Client: My target is a bacterial DUF2914 domain-containing protein: MCEGIKDHRPRDEAIVFSIRLGSIYCFTDFEPVPDKTNIYHRWFIRDKLRTERKLPVKPARWSTFSKIRLLKGDKGPWRVEITDQQGIIFQTLRFSVTD

The starting design is an 83-residue minibinder: MRARALLGSVYLVKNGRVRFITSDEEEEKIDFSKIELLDVEVDGRRMVVIVDEEEIEALGLSREEVKSEEFLRRVAREALAEV

A model of the two together, with the target as the first chain:
Amino acid sequence: MCEGIKDHRPRDEAIVFSIRLGSIYCFTDFEPVPDKTNIYHRWFIRDKLRTERKLPVKPARWSTFSKIRLLKGDKGPWRVEITDQQGIIFQTLRFSVTD
Amino acid sequence: MRARALLGSVYLVKNGRVRFITSDEEEEKIDFSKIELLDVEVDGRRMVVIVDEEEIEALGLSREEVKSEEFLRRVAREALAEV
Repeated sequence: MCEGIKDHRPRDEAIVFSIRLGSIYCFTDFEPVPDKTNIYHRWFIRDKLRTERKLPVKPARWSTFSKIRLLKGDKGPWRVEITDQQGIIFQTLRFSVTD
Repeated sequence: MRARALLGSVYLVKNGRVRFITSDEEEEKIDFSKIELLDVEVDGRRMVVIVDEEEIEALGLSREEVKSEEFLRRVAREALAEV
């Protein structure tokens, strides 16, 4: 019941970016990193995967990032899923791109 | 393992100036162990500003001063002018 689309539950505030920015970056900091592994940034626009970035992380703490370049037609709802190597989601960041 | 995340456009402080990062080569040179990431919002724009240790030292500032509202407003003002 915590999943799914229900109007009864509050959602996080939407972050809004102008398409004129040209690029949006996602920075992630991992702590602790017990063993060398990979994480992923999965960028979605309108619920369709645009790109997936495989990012290595190393002990004991690691920061990394990826970016998405904004093209014409890229306005609308976006999300970045941050996952481990098995695809388990650490966090999902939602934002919108507008003028 | 836990993740903490920031979203935004990225600016670099270099030689006392703020400029837009547009080069993949510049991005690959970022050593996250030696930078401050400043989460800045001005006029509804969210920005992530990178200041490395060498630049902080060159500016003659402390790490606390780099995080101050005064410095962040200066950076935001310069970043908006960089367009």

How does it sit?

Consultant: Its first strand pairs with a target strand, with backbone hydrogen bonds from binder Arg2, Arg4, Leu6 and Gly8 to target Glu31, Asp29, Phe27 and Tyr25. Binder Met1, Ala3, Ala5 and Leu7 lie against the target's hydrophobic side chains. From the binder's first helix, Asp24 and Glu27 form salt bridges with target Lys67, and Asp24 also reaches target Arg69. All structures and outcomes here are computed predictions, not measurements.

Client: Starting with that binder, does Leu7Asn help or hurt?

Consultant: It hurts predicted binding. Leu7 nestles among target Phe17, Cys26, Trp43, Leu93 and Phe95, and with asparagine the binder cannot be placed reliably. A polar amide probably gives up water there without finding good hydrogen-bond partners. The starting binder stays the working design, the one each change is made on and compared with.

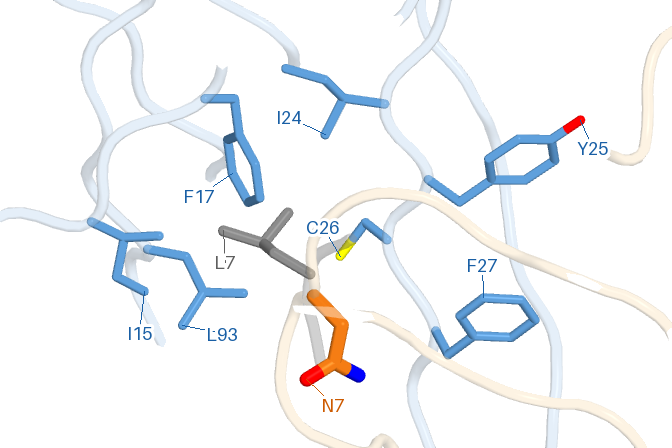
Leu7Asn laid onto the earlier pose, with the old side chain gray, the new one orange, and target residues, including Phe17, Cys26 and Leu93, blue. The close-ups each come from a single predicted structure, whose polar contacts are dashed; only those that persist from model to model count as bonds in the text.

Client: Suppose someone swaps in Ser9Pro + Leu37Arg. Is that an upgrade?

Consultant: No, more of a wash in the predictions. Binder loop residue 9 keeps target Leu21 and adds target Phe17, which binder Arg46 leaves. Arg37, on a binder strand, stays against target Phe27, adding a salt bridge to target Asp29 and a hydrogen bond to target Ser63. Extra contacts need not bring a net gain.

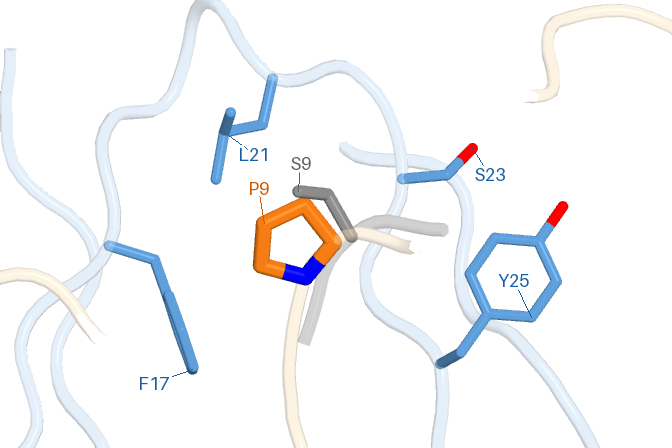
Ser9Pro beside target Phe17, Leu21, Ser23 and Tyr25.

Client: Verdict on Arg4Lys?

Consultant: Neutral, as modelled. Either residue bonds to target Asp29 through the backbone and carries a positive charge, which may explain the tolerance. Binder Arg46 loses its contact with target Phe17.

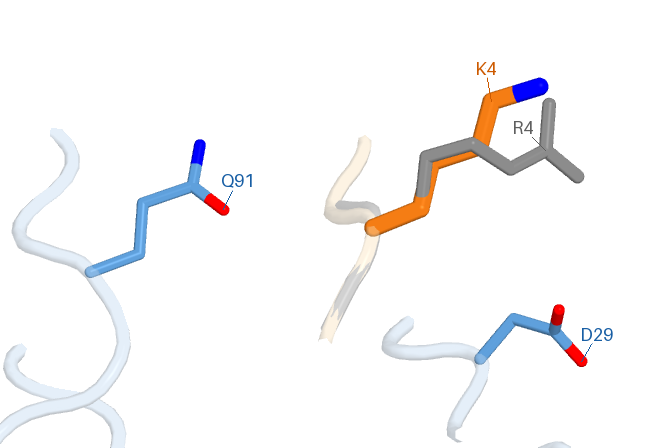
Arg4Lys with target Asp29 and Gln91.

Client: Is Ala3Val deleterious to binding?

Consultant: No, it is predicted to be neutral. Valine keeps alanine's contacts with target Phe30 and Phe90 and also reaches target Thr28. A methyl group seems to be enough here.

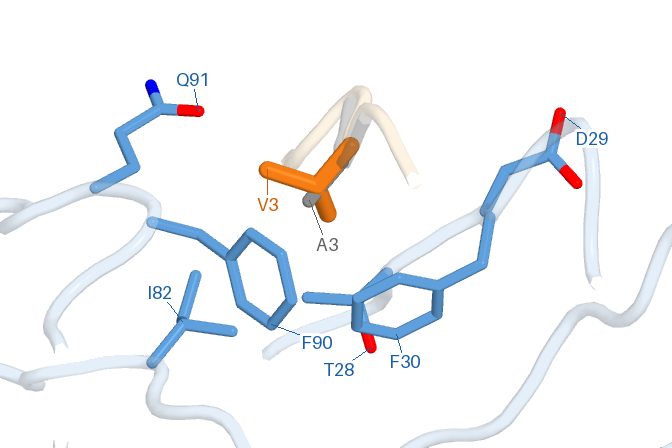
Ala3Val near target Thr28, Phe30 and Phe90.

Client: Does Ala3Gln + Leu6Val improve complementarity?

Consultant: No, computed binding is essentially unchanged. Gln3 still meets target Phe30 and Phe90 and adds a hydrogen bond to target Gln91, perhaps merely replacing one to water. Val6 preserves the backbone pairing with target Phe27.

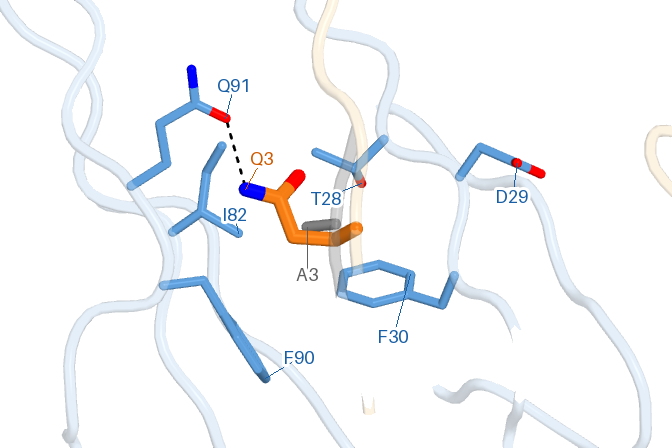
Ala3Gln with target Phe30, Phe90 and Gln91.

Client: Does Arg2Lys + Phe32His help or hurt?

Consultant: Neither, by prediction. Lys2 keeps the backbone bond to target Glu31. In a binder loop, Phe32 touches target Phe27 and Phe65; histidine leaves Phe27, lies along target Trp62 through Phe65 and hydrogen-bonds to the backbone of Ser63. Binder Ile30, Ser33 and Ile35 also gain contacts. This looks like an even exchange.

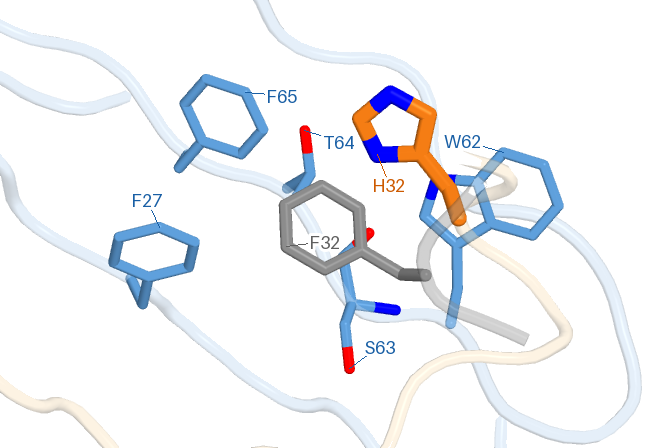
Phe32His among target Phe27, Trp62, Ser63 and Phe65.

Client: Would swapping in Arg2Lys + Leu6Phe be an upgrade?

Consultant: No, expect a wash. Both positions keep their backbone bonds, to target Glu31 and Phe27 respectively. The new ring also leans on target Phe27, without evident benefit.

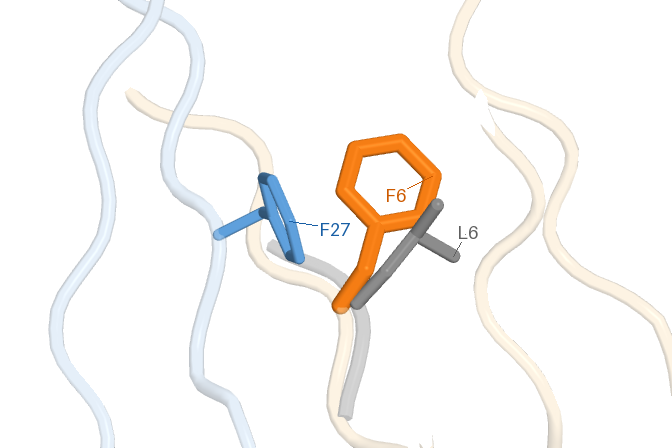
Leu6Phe next to target Phe27.

Client: Verdict on Glu27Phe + Val48Tyr?

Consultant: Detrimental in the predictions, with no dependable bound arrangement. Binder Glu27 normally hydrogen-bonds to target Tyr25 and pairs with target Lys67, while Val48, on a strand, touches target Phe27. Lost polar bonds or crowding by the larger rings could be responsible.

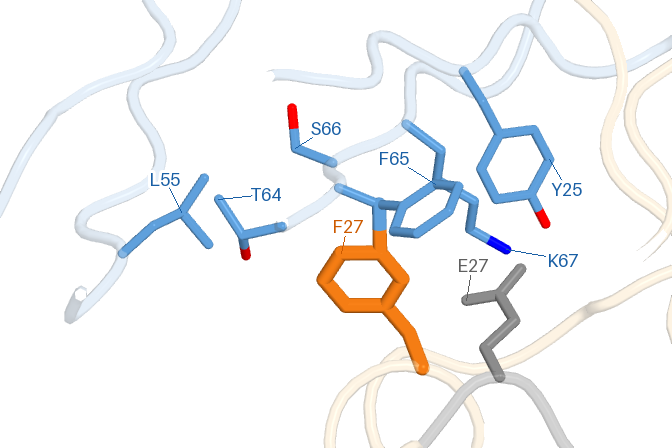
Glu27Phe with target Tyr25, Phe65 and Lys67.

Client: Is Phe20Lys + Ile35Ala deleterious?

Consultant: No, it is predicted to be advantageous, and becomes the working design. Phe20, on a binder strand, only grazes target Leu21, and neither Lys20 nor either residue at loop position 35 makes a lasting contact. Binder Ser33 gains a hydrogen bond to the backbone of target Ser63, but the contacts do not clearly explain the gain.

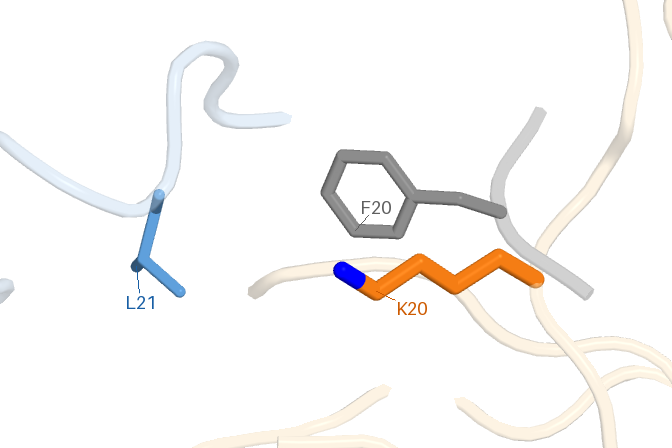
Phe20Lys near target Leu21.

Client: Does adding Ser9Pro alone improve complementarity?

Consultant: Yes, modelled binding improves, and the working design takes it on. Serine touches target Leu21, whereas proline covers target Phe17 too. Binder Leu7 gains target Ile24, though binder Ser33 loses its new hydrogen bond. Proline's nonpolar ring plausibly suits this patch and steadies the loop. Its earlier neutral showing may reflect the accompanying Leu37Arg or the different background.

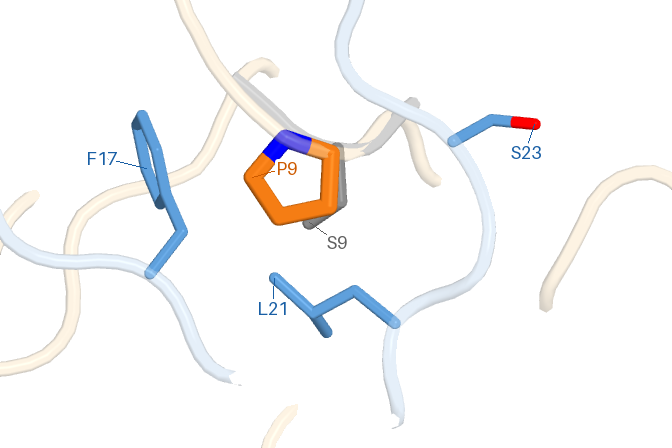
Ser9Pro with target Phe17, Leu21 and Ser23.

Client: Does Arg2Glu + Asp24Leu help or hurt?

Consultant: It hurts computed binding. Glu2 keeps the backbone bond to target Glu31. Leu24 finds target Tyr25, Phe27 and Phe65 but forfeits the salt bridges to target Lys67 and Arg69, and binder Glu27 slips off Phe65. Those bridges may be the cost, though reversing the charge at position 2 could contribute.

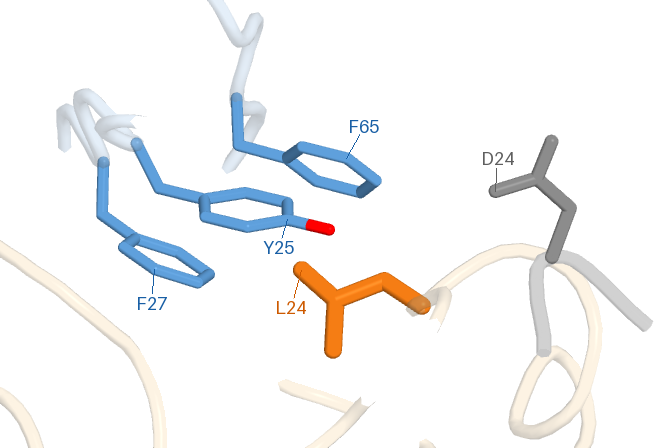
Asp24Leu, with the old binder laid onto the new pose, near target Tyr25, Phe27 and Phe65.

Client: Suppose Ala3Ser + Leu7Glu goes in. An upgrade?

Consultant: No, a large predicted downgrade, and the model offers no trustworthy placement of the binder. In the working design, Ala3 meets target Phe30 and Phe90, and Leu7 sits among target Phe17, Ile24, Cys26, Leu93 and Phe95. Burying a charged carboxylate in that nonpolar pocket should be costly. Since position 3 tolerates polar glutamine while Leu7Asn alone hurts, Leu7Glu is the likelier cause, though it is not tested separately.

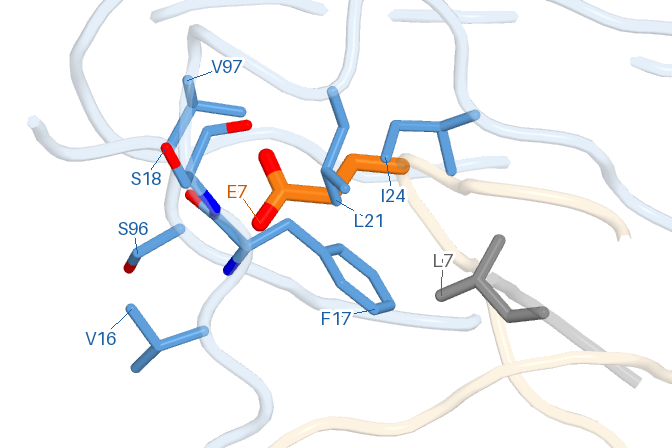
Leu7Glu laid onto the earlier pose, near target Phe17, Leu21 and Ile24.

Client: Verdict on Val10Ala + Ser33Val?

Consultant: Beneficial, as computed, and both join the working design. Ala10, on the second strand, keeps target Tyr25 and Phe27 with less bulk. Where Ser33 only brushes target Arg61, binder Val33 makes a backbone hydrogen bond to it and rests against target Trp62. A nonpolar side chain should suit that ring, though this design cannot apportion the credit.

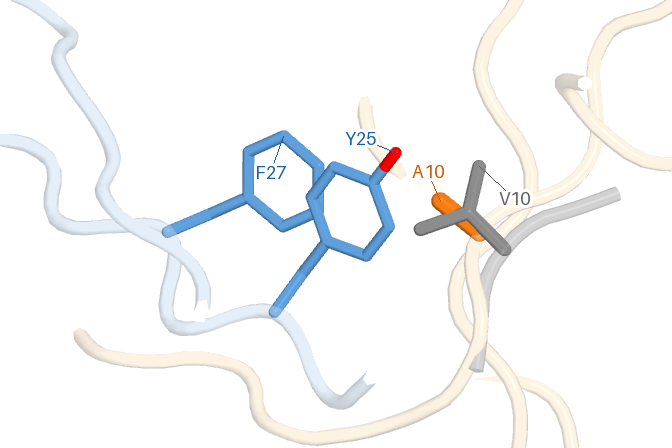
Val10Ala beside target Tyr25 and Phe27.

Client: Is Arg2Met + Phe32Gln deleterious to binding?

Consultant: Yes, it is predicted to be deleterious. Met2 retains the backbone bond to target Glu31 but has no positive charge. Gln32 keeps target Phe65 and forms hydrogen bonds with target Ser63 and Thr64, but abandons target Phe27; binder Glu27 meanwhile settles against target Lys67. Histidine also leaves Phe27 without a net penalty, so that contact alone is a poor explanation. Losing the aromatic ring at 32 or the charge at 2 may matter more.

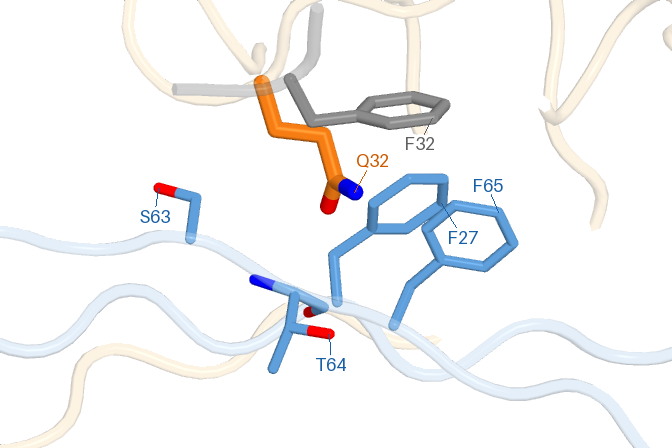
Phe32Gln with target Phe27, Ser63, Thr64 and Phe65.

Client: Does Glu27Leu + Leu37Arg improve complementarity?

Consultant: No, modelled binding worsens. Binder Leu27 still lies against target Tyr25 and Phe65 but cannot make glutamate's hydrogen bond to Tyr25 or its salt bridge with target Lys67. Arg37 again keeps target Phe27 and adds bonds to target Asp29 and Ser63. The lost polar bonds may outweigh the new ones, or arginine may carry its own cost beside an aromatic surface.

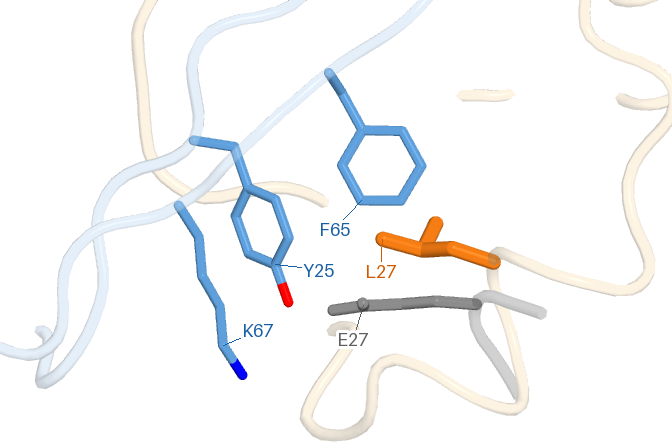
Glu27Leu with target Tyr25, Phe65 and Lys67.

Client: Does Gly8Asn help or hurt?

Consultant: It hurts predicted binding severely. At the end of the first strand, Asn8 keeps glycine's backbone bond to target Tyr25. Binder Leu7 picks up target Trp43, and binder Val33 loses its bond to target Arg61, but these shifts hardly explain so large a drop. Glycine has no side chain and adopts backbone angles that most residues resist, so crowding or strain is a reasonable guess.

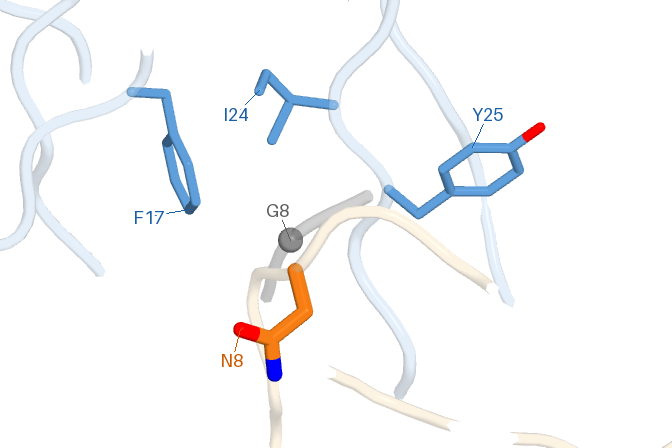
Gly8Asn near target Phe17, Ile24 and Tyr25.

Client: Suppose someone swaps in Val33Ser + Glu53Arg. Would that be an upgrade?

Consultant: No, a computed downgrade. Serine gives up valine's contact with target Trp62 and the backbone bond to target Arg61. Glu53, in the binder's second helix, has no persistent partner on the target, but arginine there brings a positive charge close to Arg61, as binder Arg4 now does too. Both lost packing and repulsion could contribute.

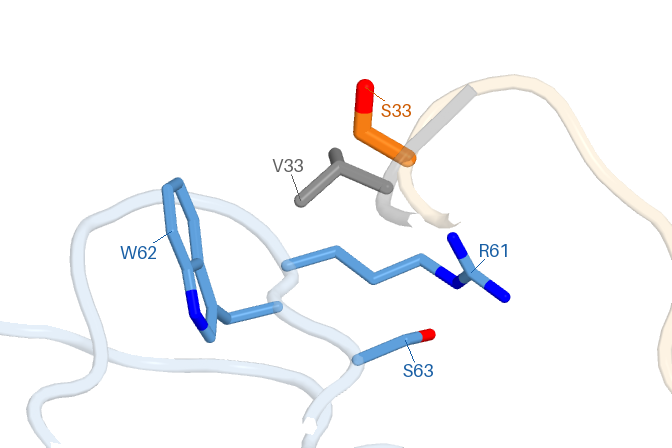
Val33Ser beside target Arg61, Trp62 and Ser63.

Client: Verdict on Ala10Val + Glu27Leu?

Consultant: Neutral, by prediction. Val10 touches target Tyr25 and Phe27 just as alanine does. Leu27 again loses the polar bonds to target Tyr25 and Lys67, but this time reaches target Phe27 as well as Tyr25 and Phe65. Binder Leu6 and Ile21 also gain contacts with target Phe27 and Tyr25 respectively, while binder Arg4 nears target Arg61. The added nonpolar packing may offset the losses, so glutamate's salt bridge does not appear indispensable.

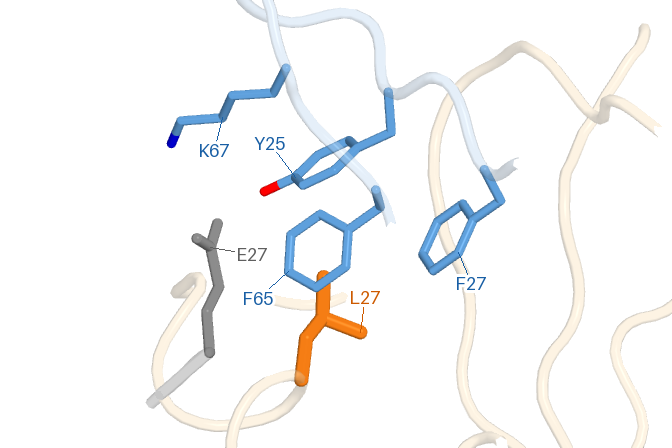
Glu27Leu among target Tyr25, Phe27, Phe65 and Lys67.

Client: Which design comes out best overall?

Consultant: The working design, carrying Ser9Pro + Val10Ala + Phe20Lys + Ser33Val + Ile35Ala. Its predicted binding is far better than the start's, and its interface is modelled with confidence.

Its sequence is: MRARALLGPAYLVKNGRVRKITSDEEEEKIDFVKAELLDVEVDGRRMVVIVDEEEIEALGLSREEVKSEEFLRRVAREALAEV

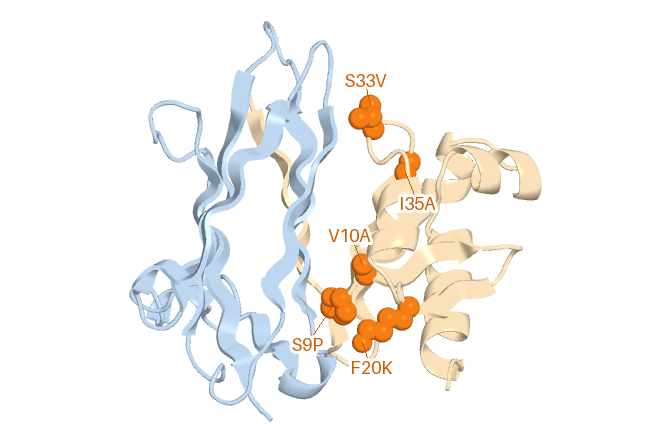
The whole final complex, with the target pale blue, the binder pale orange and side chains that differ from the start as orange spheres.

Client: So what does this target want from a binder?

Consultant: The predictions favor a strand that pairs with target Tyr25 through Glu31, using the backbone at binder positions 2, 4, 6 and 8. Along it, they favor leucine at 7 for the hydrophobic pocket and glycine at 8, followed by proline at 9 against target Phe17 and Leu21. Positions 3 and 6 accept varied side chains, and lysine can stand in for arginine at 2 and 4.

Beyond that strand, the evidence comes from paired changes and is less certain. It favors small nonpolar residues at 10 and 33, facing target Tyr25 and Trp62 respectively, an aromatic ring at 32 beside target Phe65, and aspartate at 24 for target Lys67 and Arg69. Glutamate suits 27, though leucine keeps pace in one pairing. The best design also keeps aliphatic side chains at 37, 48 and 50 against target Phe27, and has Lys20 and Ala35, whose joint benefit remains unexplained.

Above all, the predictions argue against a polar or charged residue at 7 and asparagine in place of Gly8. More tentatively, they discourage removing the charges at 2 and 24, placing large rings at 27 and 48 together, and adding positive charge near target Arg61.